Biochemist: Which surface does this antibody Fv cover on its target, a DUF4339 domain-containing protein from Stenotrophomonas?

The target sequence is MTQWYFHASAQADRIGPLDDPAARRYAQANPRALAWCQGMSGWTSIAEVPELQSGAPGMPHTPPPV

The starting Fv is VH: QVQLQESGPGLVKPSETLSLTCTVSGGSISRRKIFWGWIRQPPGKGLEWIGSIYHSGYSYYNPSLKSRVTISVDTSKNQFSLKMNSMTAADTAVYYCAREKLVIIEGPELSFYKYFDYWGQGTLVTVSS VL: QSALTQPPSVSGAPGQRVAISCTGSSANIGAGNYVHWYQQLPRTAPKLLIYGNSKRASGVPDRFSGSQSGTSASLVITGLQPEDEADYFCQSWDDSLNAEVFGTGTKVTVL

Folding the sequences together gives this model.
């Protein structure tokens, strides 16, 4: 359902789409990457995206605060 | 102007846990795109990043230290902390807290980086019997 | 084995130009990760000088400049002053180490 995209570094190609389990694994391995999915206003640090943080496998999509 | 100050014991016995606190003044710890880091410097040597934390509690660590380090944040006190287990003589260093700012540059290609724009004065931690 | 290597020391007379190299690899600077520079005066904390390869921090004189090319970066000090005598460190992210890395440090001596 949710399709996640990432940028690991400034010159790296966009990674994705990834589903929730794959996206969480990617985020754990790439803590400085920026992430995005449909419904987000822009590319965002993983630190601001709780559904990508460890300990939350299979969690529902949580949109950014309105 | 944001200021950071480290506090904690200057002497730690081998195998014990180091506990340090950084107090942030002149600005809120709870700001978007601002991370809070710990860096150490053994006497006469270079700098080593230990880890960083966001005000939400999200943290990430130097993989070489991750197994024995925990960084935490207390937004109500405007503080963040370092705990490092199993200290040895090799861990003797000046420990700095620092503010780490995230910059995102939108353009034809997306780019981003983080850097340490404000540092505390540092506190020497000696590991000795 | 630092991921970012700097010369141990450089020196110059007042008014001269000195350059400090920061030699990295394809895992850090060469991967497109930005370089930042810090000045550390004796017995003090590091202070930000340059960020984002070439941008000066607030209050830093324009005689300090940074650049990046390929897998390396450079900090240049023109018009060298006695107060520039310090240690200088580069810093970047390393994709392979999954860590922020600092350069080995360079002592600048003003003759």

Structural biologist: Mostly loops, around target Ser9, Arg32 and Trp43 to Glu48, plus the strand residues His7 and Leu34. Numbering is sequential along each chain. All structures and binding outcomes here are predicted, not measured.

Biochemist: With aspartate in place of VH Arg32 and proline in place of VH Tyr58, is binding tighter?

Structural biologist: No, it is predicted to be far weaker, with no reliable pose. In the baseline, VH Arg32 pairs with target Glu48, and VH Tyr58 rests on target Ile46, Ala47 and Gln53. Charge repulsion or the missing aromatic ring could be responsible.

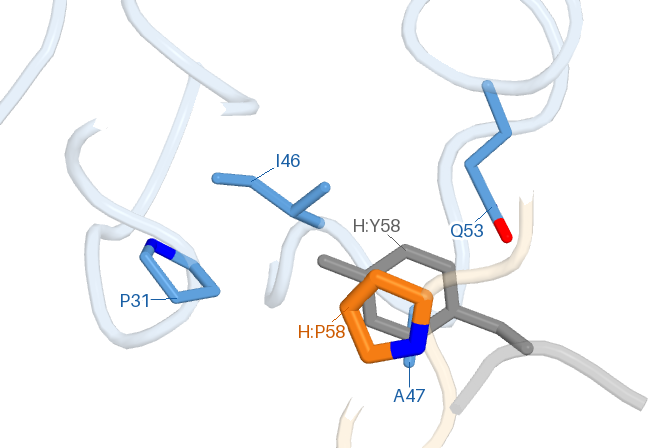
Proline in place of VH Tyr58 beside target Ile46, Ala47 and Gln53, with the old side chain gray, the new orange and the target blue. Dashes in these pictures mark polar contacts in a single prediction; only those that persist from model to model count as bonds in the text.

Biochemist: Do threonine in place of VH Ser56 and serine in place of VL Asn98 help?

Structural biologist: It appears not; predicted binding is similar. Either residue at VH 56 only grazes target Ala47. VL Ser98 loses asparagine's hydrogen bond to the target Ala29 backbone, so that bond seems dispensable.

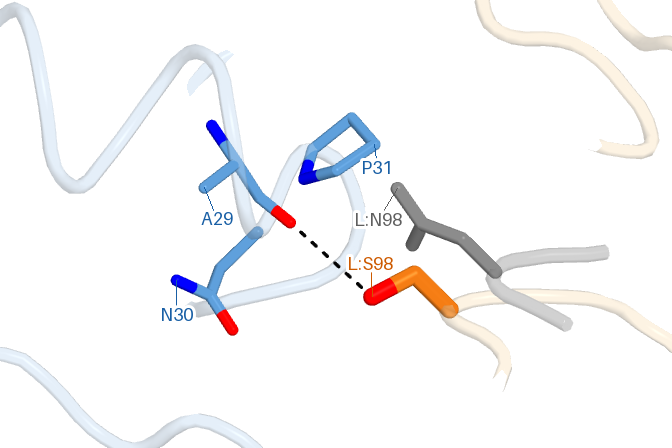
Serine in place of VL Asn98, near target Ala29, Asn30 and Pro31.

Biochemist: Is the mutant with aspartate in place of VH Tyr58 and tryptophan in place of VH Tyr60 an improvement?

Structural biologist: No, it's a large predicted step backward, without a trustworthy pose. Aspartate probably suits the nonpolar target Ile46 and Ala47 poorly, though tryptophan might also crowd target Pro31, where VH Tyr60 packs.

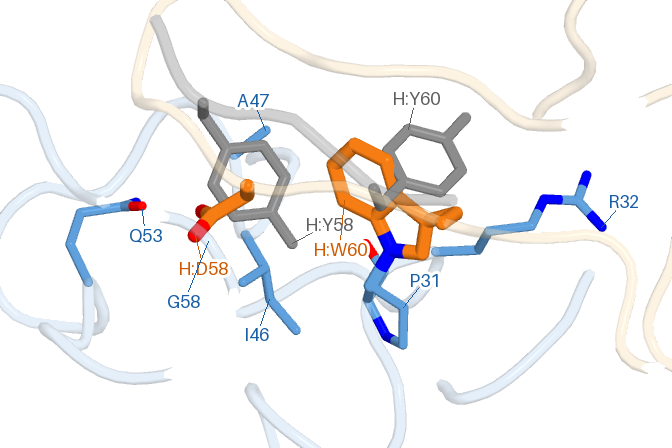
Aspartate in place of VH Tyr58 and tryptophan in place of VH Tyr60, near target Pro31, Ile46 and Ala47.

Biochemist: How would you categorise glutamate in place of VH Tyr58 with glutamine in place of VH Leu110?

Structural biologist: Strongly affinity-reducing in the model, and the pose is again uncertain. VH Leu110 normally lies against target His7 and Trp43. Both substitutions bring polar groups to packing sites, so either could be costly.

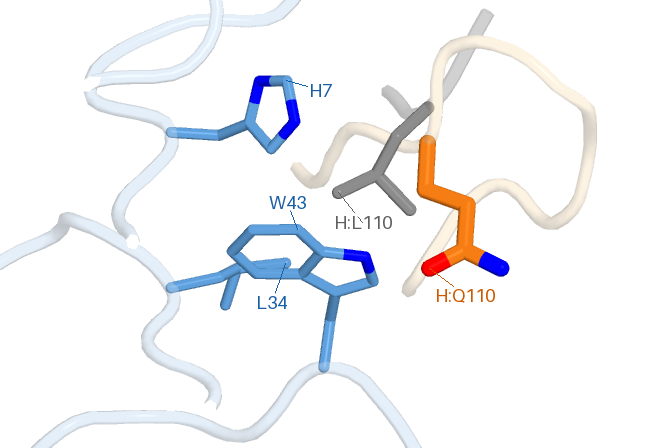
Glutamine in place of VH Leu110, overlaid on the baseline pose beside target His7, Leu34 and Trp43.

Biochemist: Does glycine in place of VH His55 tighten binding?

Structural biologist: No, computed binding is essentially unchanged. Neither residue makes lasting contact with the target.

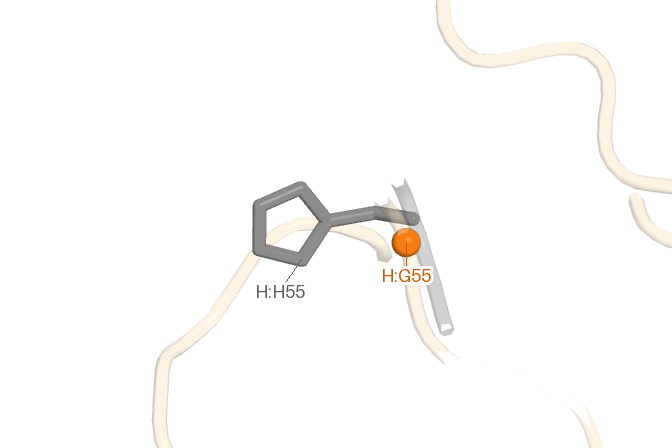
Glycine in place of VH His55, with no target residue close enough to draw.

Biochemist: Is the binder improved by serine in place of VH Glu109 and glutamine in place of VH Lys114?

Structural biologist: It appears so, by a large predicted margin, and this becomes the baseline. Neither original residue touches the target steadily, nor does the serine. VH Gln114, however, hydrogen-bonds to and packs against target Arg32. That arginine also gains salt bridges with VH Glu100 and VL Glu100, and packing from VH Tyr60. Removing lysine's positive charge plausibly lets it settle among the acids, although neither substitution is tested alone.

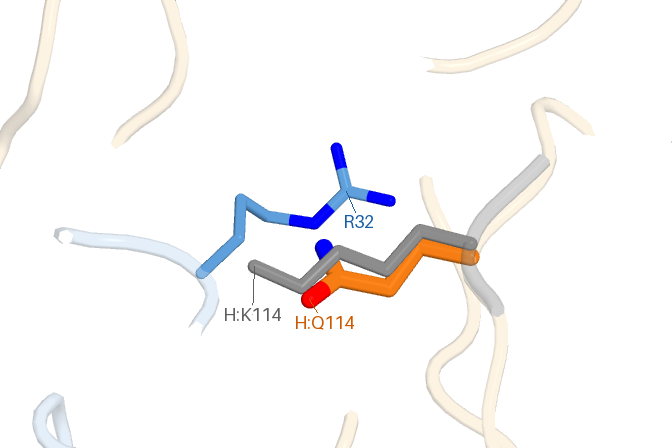
Glutamine in place of VH Lys114, beside target Arg32.

Biochemist: Is histidine in place of VH Arg32 an improvement?

Structural biologist: No, it's predicted to be on par. The salt bridge to target Glu48 becomes a hydrogen bond, which apparently serves as well.

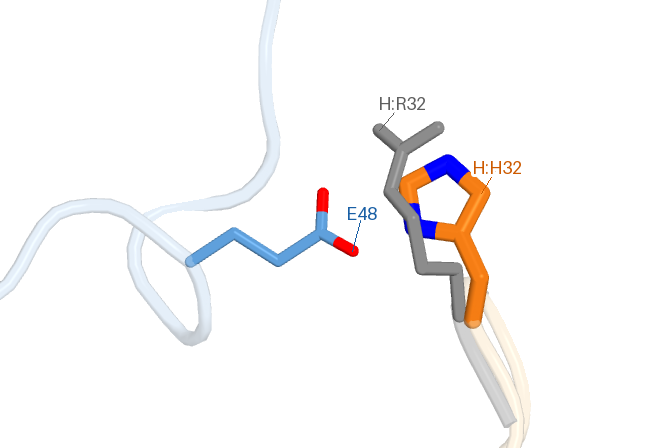
Histidine in place of VH Arg32, beside target Glu48.

Biochemist: Where would you put lysine in place of VH Arg32 with threonine in place of VH Glu106?

Structural biologist: Affinity-neutral, by prediction. Lysine only brushes target Glu48, while threonine gives up glutamate's packing and backbone hydrogen bond at target Trp43. Neither that bond nor the salt bridge looks essential.

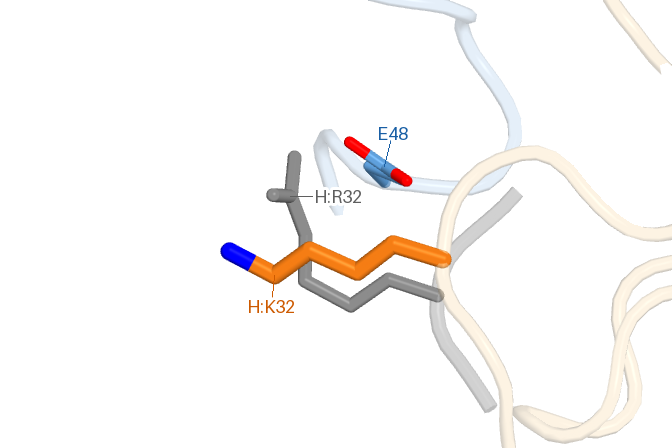
Lysine in place of VH Arg32, near target Glu48.

Biochemist: Is binding tighter with leucine in place of VH Phe35 and arginine in place of VH Leu110?

Structural biologist: No, it is modelled as much weaker, with no dependable pose. VH Phe35 ordinarily covers target Ala47, and VH Leu110 now meets target His7, Leu34 and Trp43. A long, charged arginine probably fits that patch badly, but losing the ring may matter too.

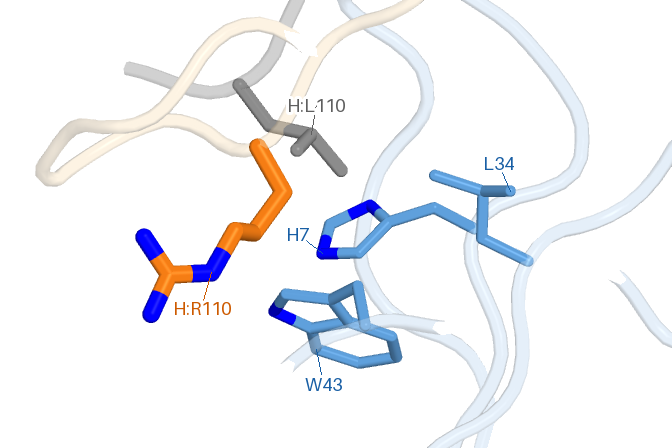
Arginine in place of VH Leu110, near target His7, Leu34 and Trp43.

Biochemist: Does arginine in place of VL Asp95 improve the binder?

Structural biologist: It appears so; predicted binding is stronger, and this mutant is the new baseline. Aspartate skims target Ser9 and arginine has no steady partner, so the contacts don't explain the gain.

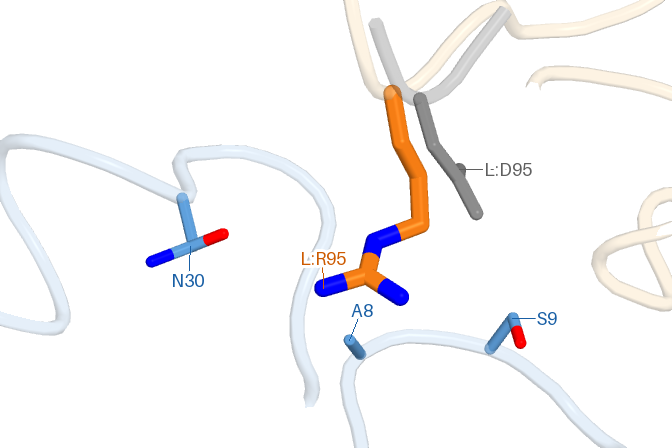
Arginine in place of VL Asp95, near target Ala8, Ser9 and Asn30.

Biochemist: Is proline in place of VH Leu110 a step forward?

Structural biologist: No, the predictions put it on par. Proline keeps the packing against target His7, Leu34 and Trp43, and the VH Gly107 backbone adds a hydrogen bond to that tryptophan. A compact nonpolar residue seems sufficient.

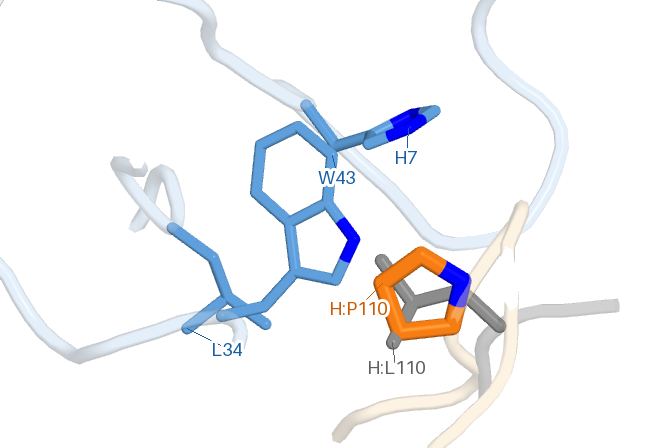
Proline in place of VH Leu110, beside target His7, Leu34 and Trp43.

Biochemist: How do you class methionine in place of VH Tyr58 with isoleucine in place of VH Leu102?

Structural biologist: Sharply affinity-reducing, as computed. Methionine still reaches target Ile46, Ala47 and Gln53, isoleucine loses only a glancing contact with target Ser45, and the VH Lys33 backbone gains a hydrogen bond to target Glu48. That hardly explains the drop. Tyrosine's flat ring may matter, since every mutant lacking it fares badly, but each carries a second substitution.

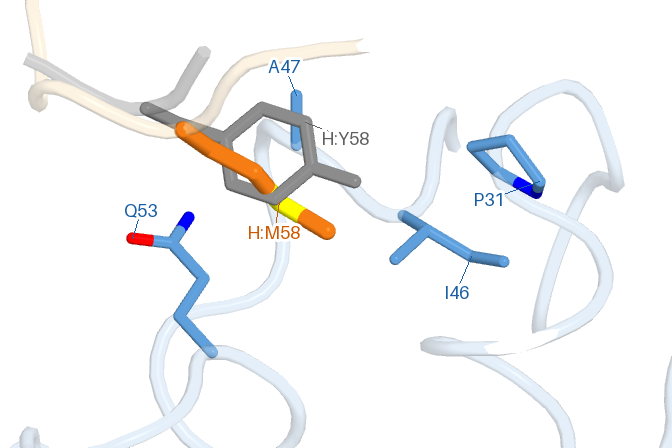
Methionine in place of VH Tyr58, beside target Ile46, Ala47 and Gln53.

Biochemist: Do asparagine in place of VH Phe35 and leucine in place of VH Phe112 give tighter binding?

Structural biologist: No, expected binding is far weaker. Asparagine scarcely reaches target Ala47. VH Phe112 spans target His7, Ala8, Ser9, Ala10 and Leu34, whereas leucine keeps only Leu34. The VH Lys33 backbone bond to target Glu48 reappears, but seemingly cannot offset the lost aromatic packing.

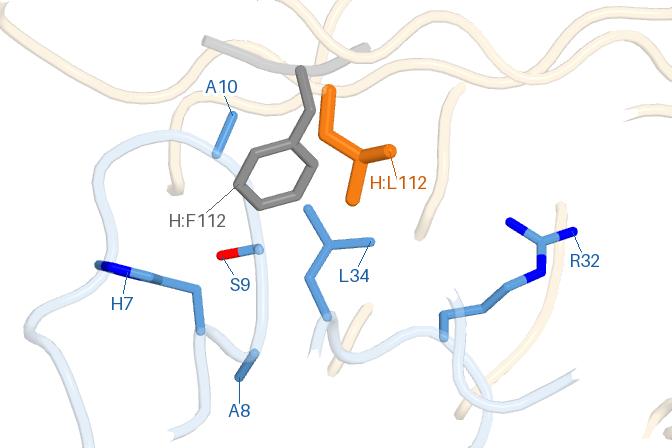
Leucine in place of VH Phe112, near target His7 to Ala10 and Leu34.

Biochemist: Is the binder better with valine in place of VH Ile104 and glutamate in place of VL Trp93?

Structural biologist: It appears not; modelled binding worsens. Valine still meets target Leu34. Glutamate forms a salt bridge with target Arg32 but loses tryptophan's packing on target Pro31. VH Gln114 lets go of that arginine and VH Tyr58 leaves target Ile46, while VH Lys33 and VH Tyr60 gain contacts. Another acid may be a poor trade for the ring, though valine could contribute.

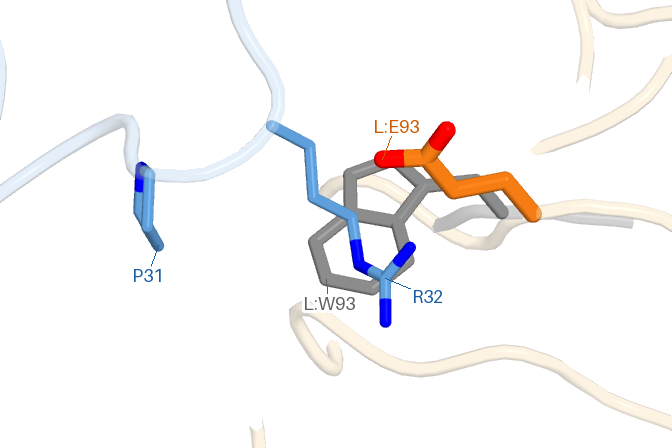
Glutamate in place of VL Trp93, beside target Pro31 and Arg32.

Biochemist: Is asparagine in place of VH Leu110 an improvement?

Structural biologist: No, it's a predicted step backward. Asparagine hydrogen-bonds to target His7 but abandons target Leu34 and Trp43. VH Glu106 also loses that tryptophan, although VL Tyr34 picks up target Ala10. This lone substitution suggests that nonpolar packing outweighs a hydrogen bond here.

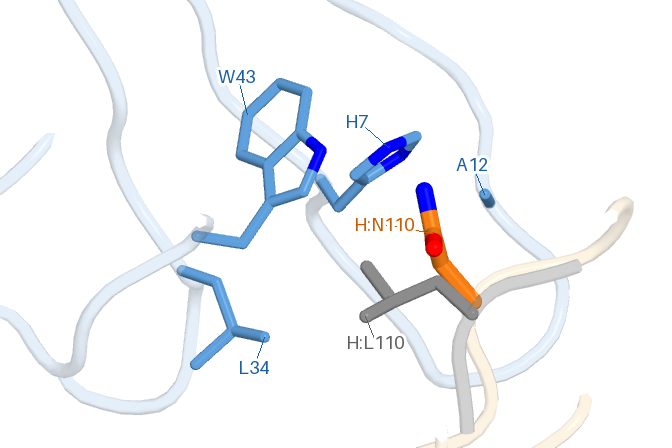
Asparagine in place of VH Leu110, near target His7, Leu34 and Trp43.

Biochemist: Which category fits valine in place of VH Tyr60?

Structural biologist: Affinity-neutral in the predictions. Valine keeps target Pro31 but loses target Arg32, and VH Gln114 loses its hydrogen bond there. New contacts, VL Tyr34 with target Ala10 and VL Arg95 with target Asn30, may compensate.

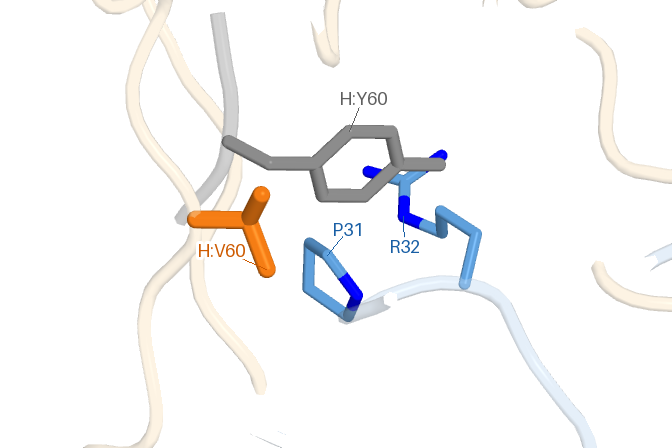
Valine in place of VH Tyr60, near target Pro31 and Arg32.

Biochemist: With leucine in place of VH Phe112 and aspartate in place of VL Glu100, is binding tighter?

Structural biologist: No, predicted binding is weaker. Aspartate preserves the salt bridge to target Arg32. Leucine retains only target Ser9 and Leu34, and VH Leu110 slips off target Trp43. The missing ring is the likelier cause, though it isn't isolated.

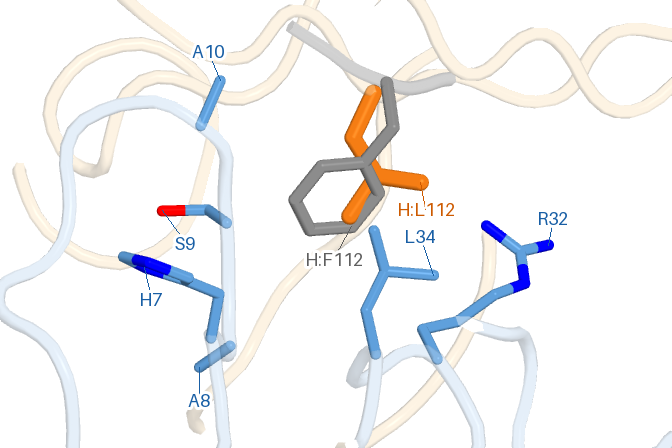
Leucine in place of VH Phe112, near target His7, Ser9 and Leu34.

Biochemist: Which design is best overall?

Structural biologist: The one carrying VH Ser109, VH Gln114 and VL Arg95. It has a confidently modelled interface and is predicted to bind far better than the start.

Its sequence is VH: QVQLQESGPGLVKPSETLSLTCTVSGGSISRRKIFWGWIRQPPGKGLEWIGSIYHSGYSYYNPSLKSRVTISVDTSKNQFSLKMNSMTAADTAVYYCAREKLVIIEGPSLSFYQYFDYWGQGTLVTVSS VL: QSALTQPPSVSGAPGQRVAISCTGSSANIGAGNYVHWYQQLPRTAPKLLIYGNSKRASGVPDRFSGSQSGTSASLVITGLQPEDEADYFCQSWDRSLNAEVFGTGTKVTVL

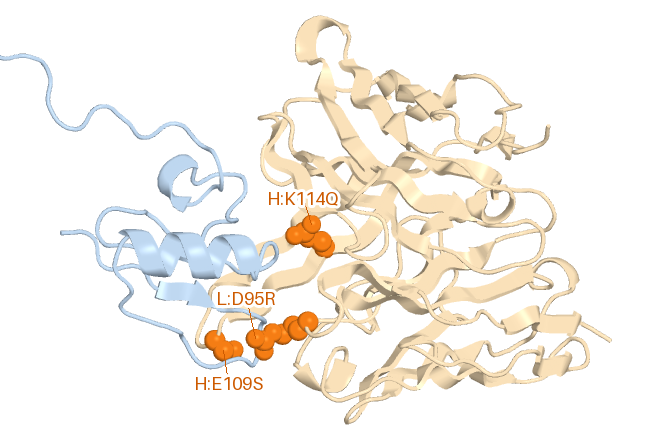
The final complex, with the target pale blue, the binder pale orange and side chains that differ from the start as orange spheres.

Biochemist: What does this target want from a binder?

Structural biologist: The predictions favor surrounding target Arg32 with acids at VH 100 and VL 100 and a neutral hydrogen-bonding partner at VH 114. They favor leucine or proline at VH 110, against target His7, Leu34 and Trp43, and arginine over aspartate at VL 95, for unclear reasons. On evidence from paired substitutions, they also favor aromatic rings: VH Phe35 and VH Tyr58 over target Ala47, VH Phe112 along target His7 to Ala10, and VL Trp93 against target Pro31. VH 32, 55 and 60 tolerate some change. They disfavor shrinking those rings, putting polar or charged groups on the nonpolar patches, and probably placing a positive charge beside target Arg32.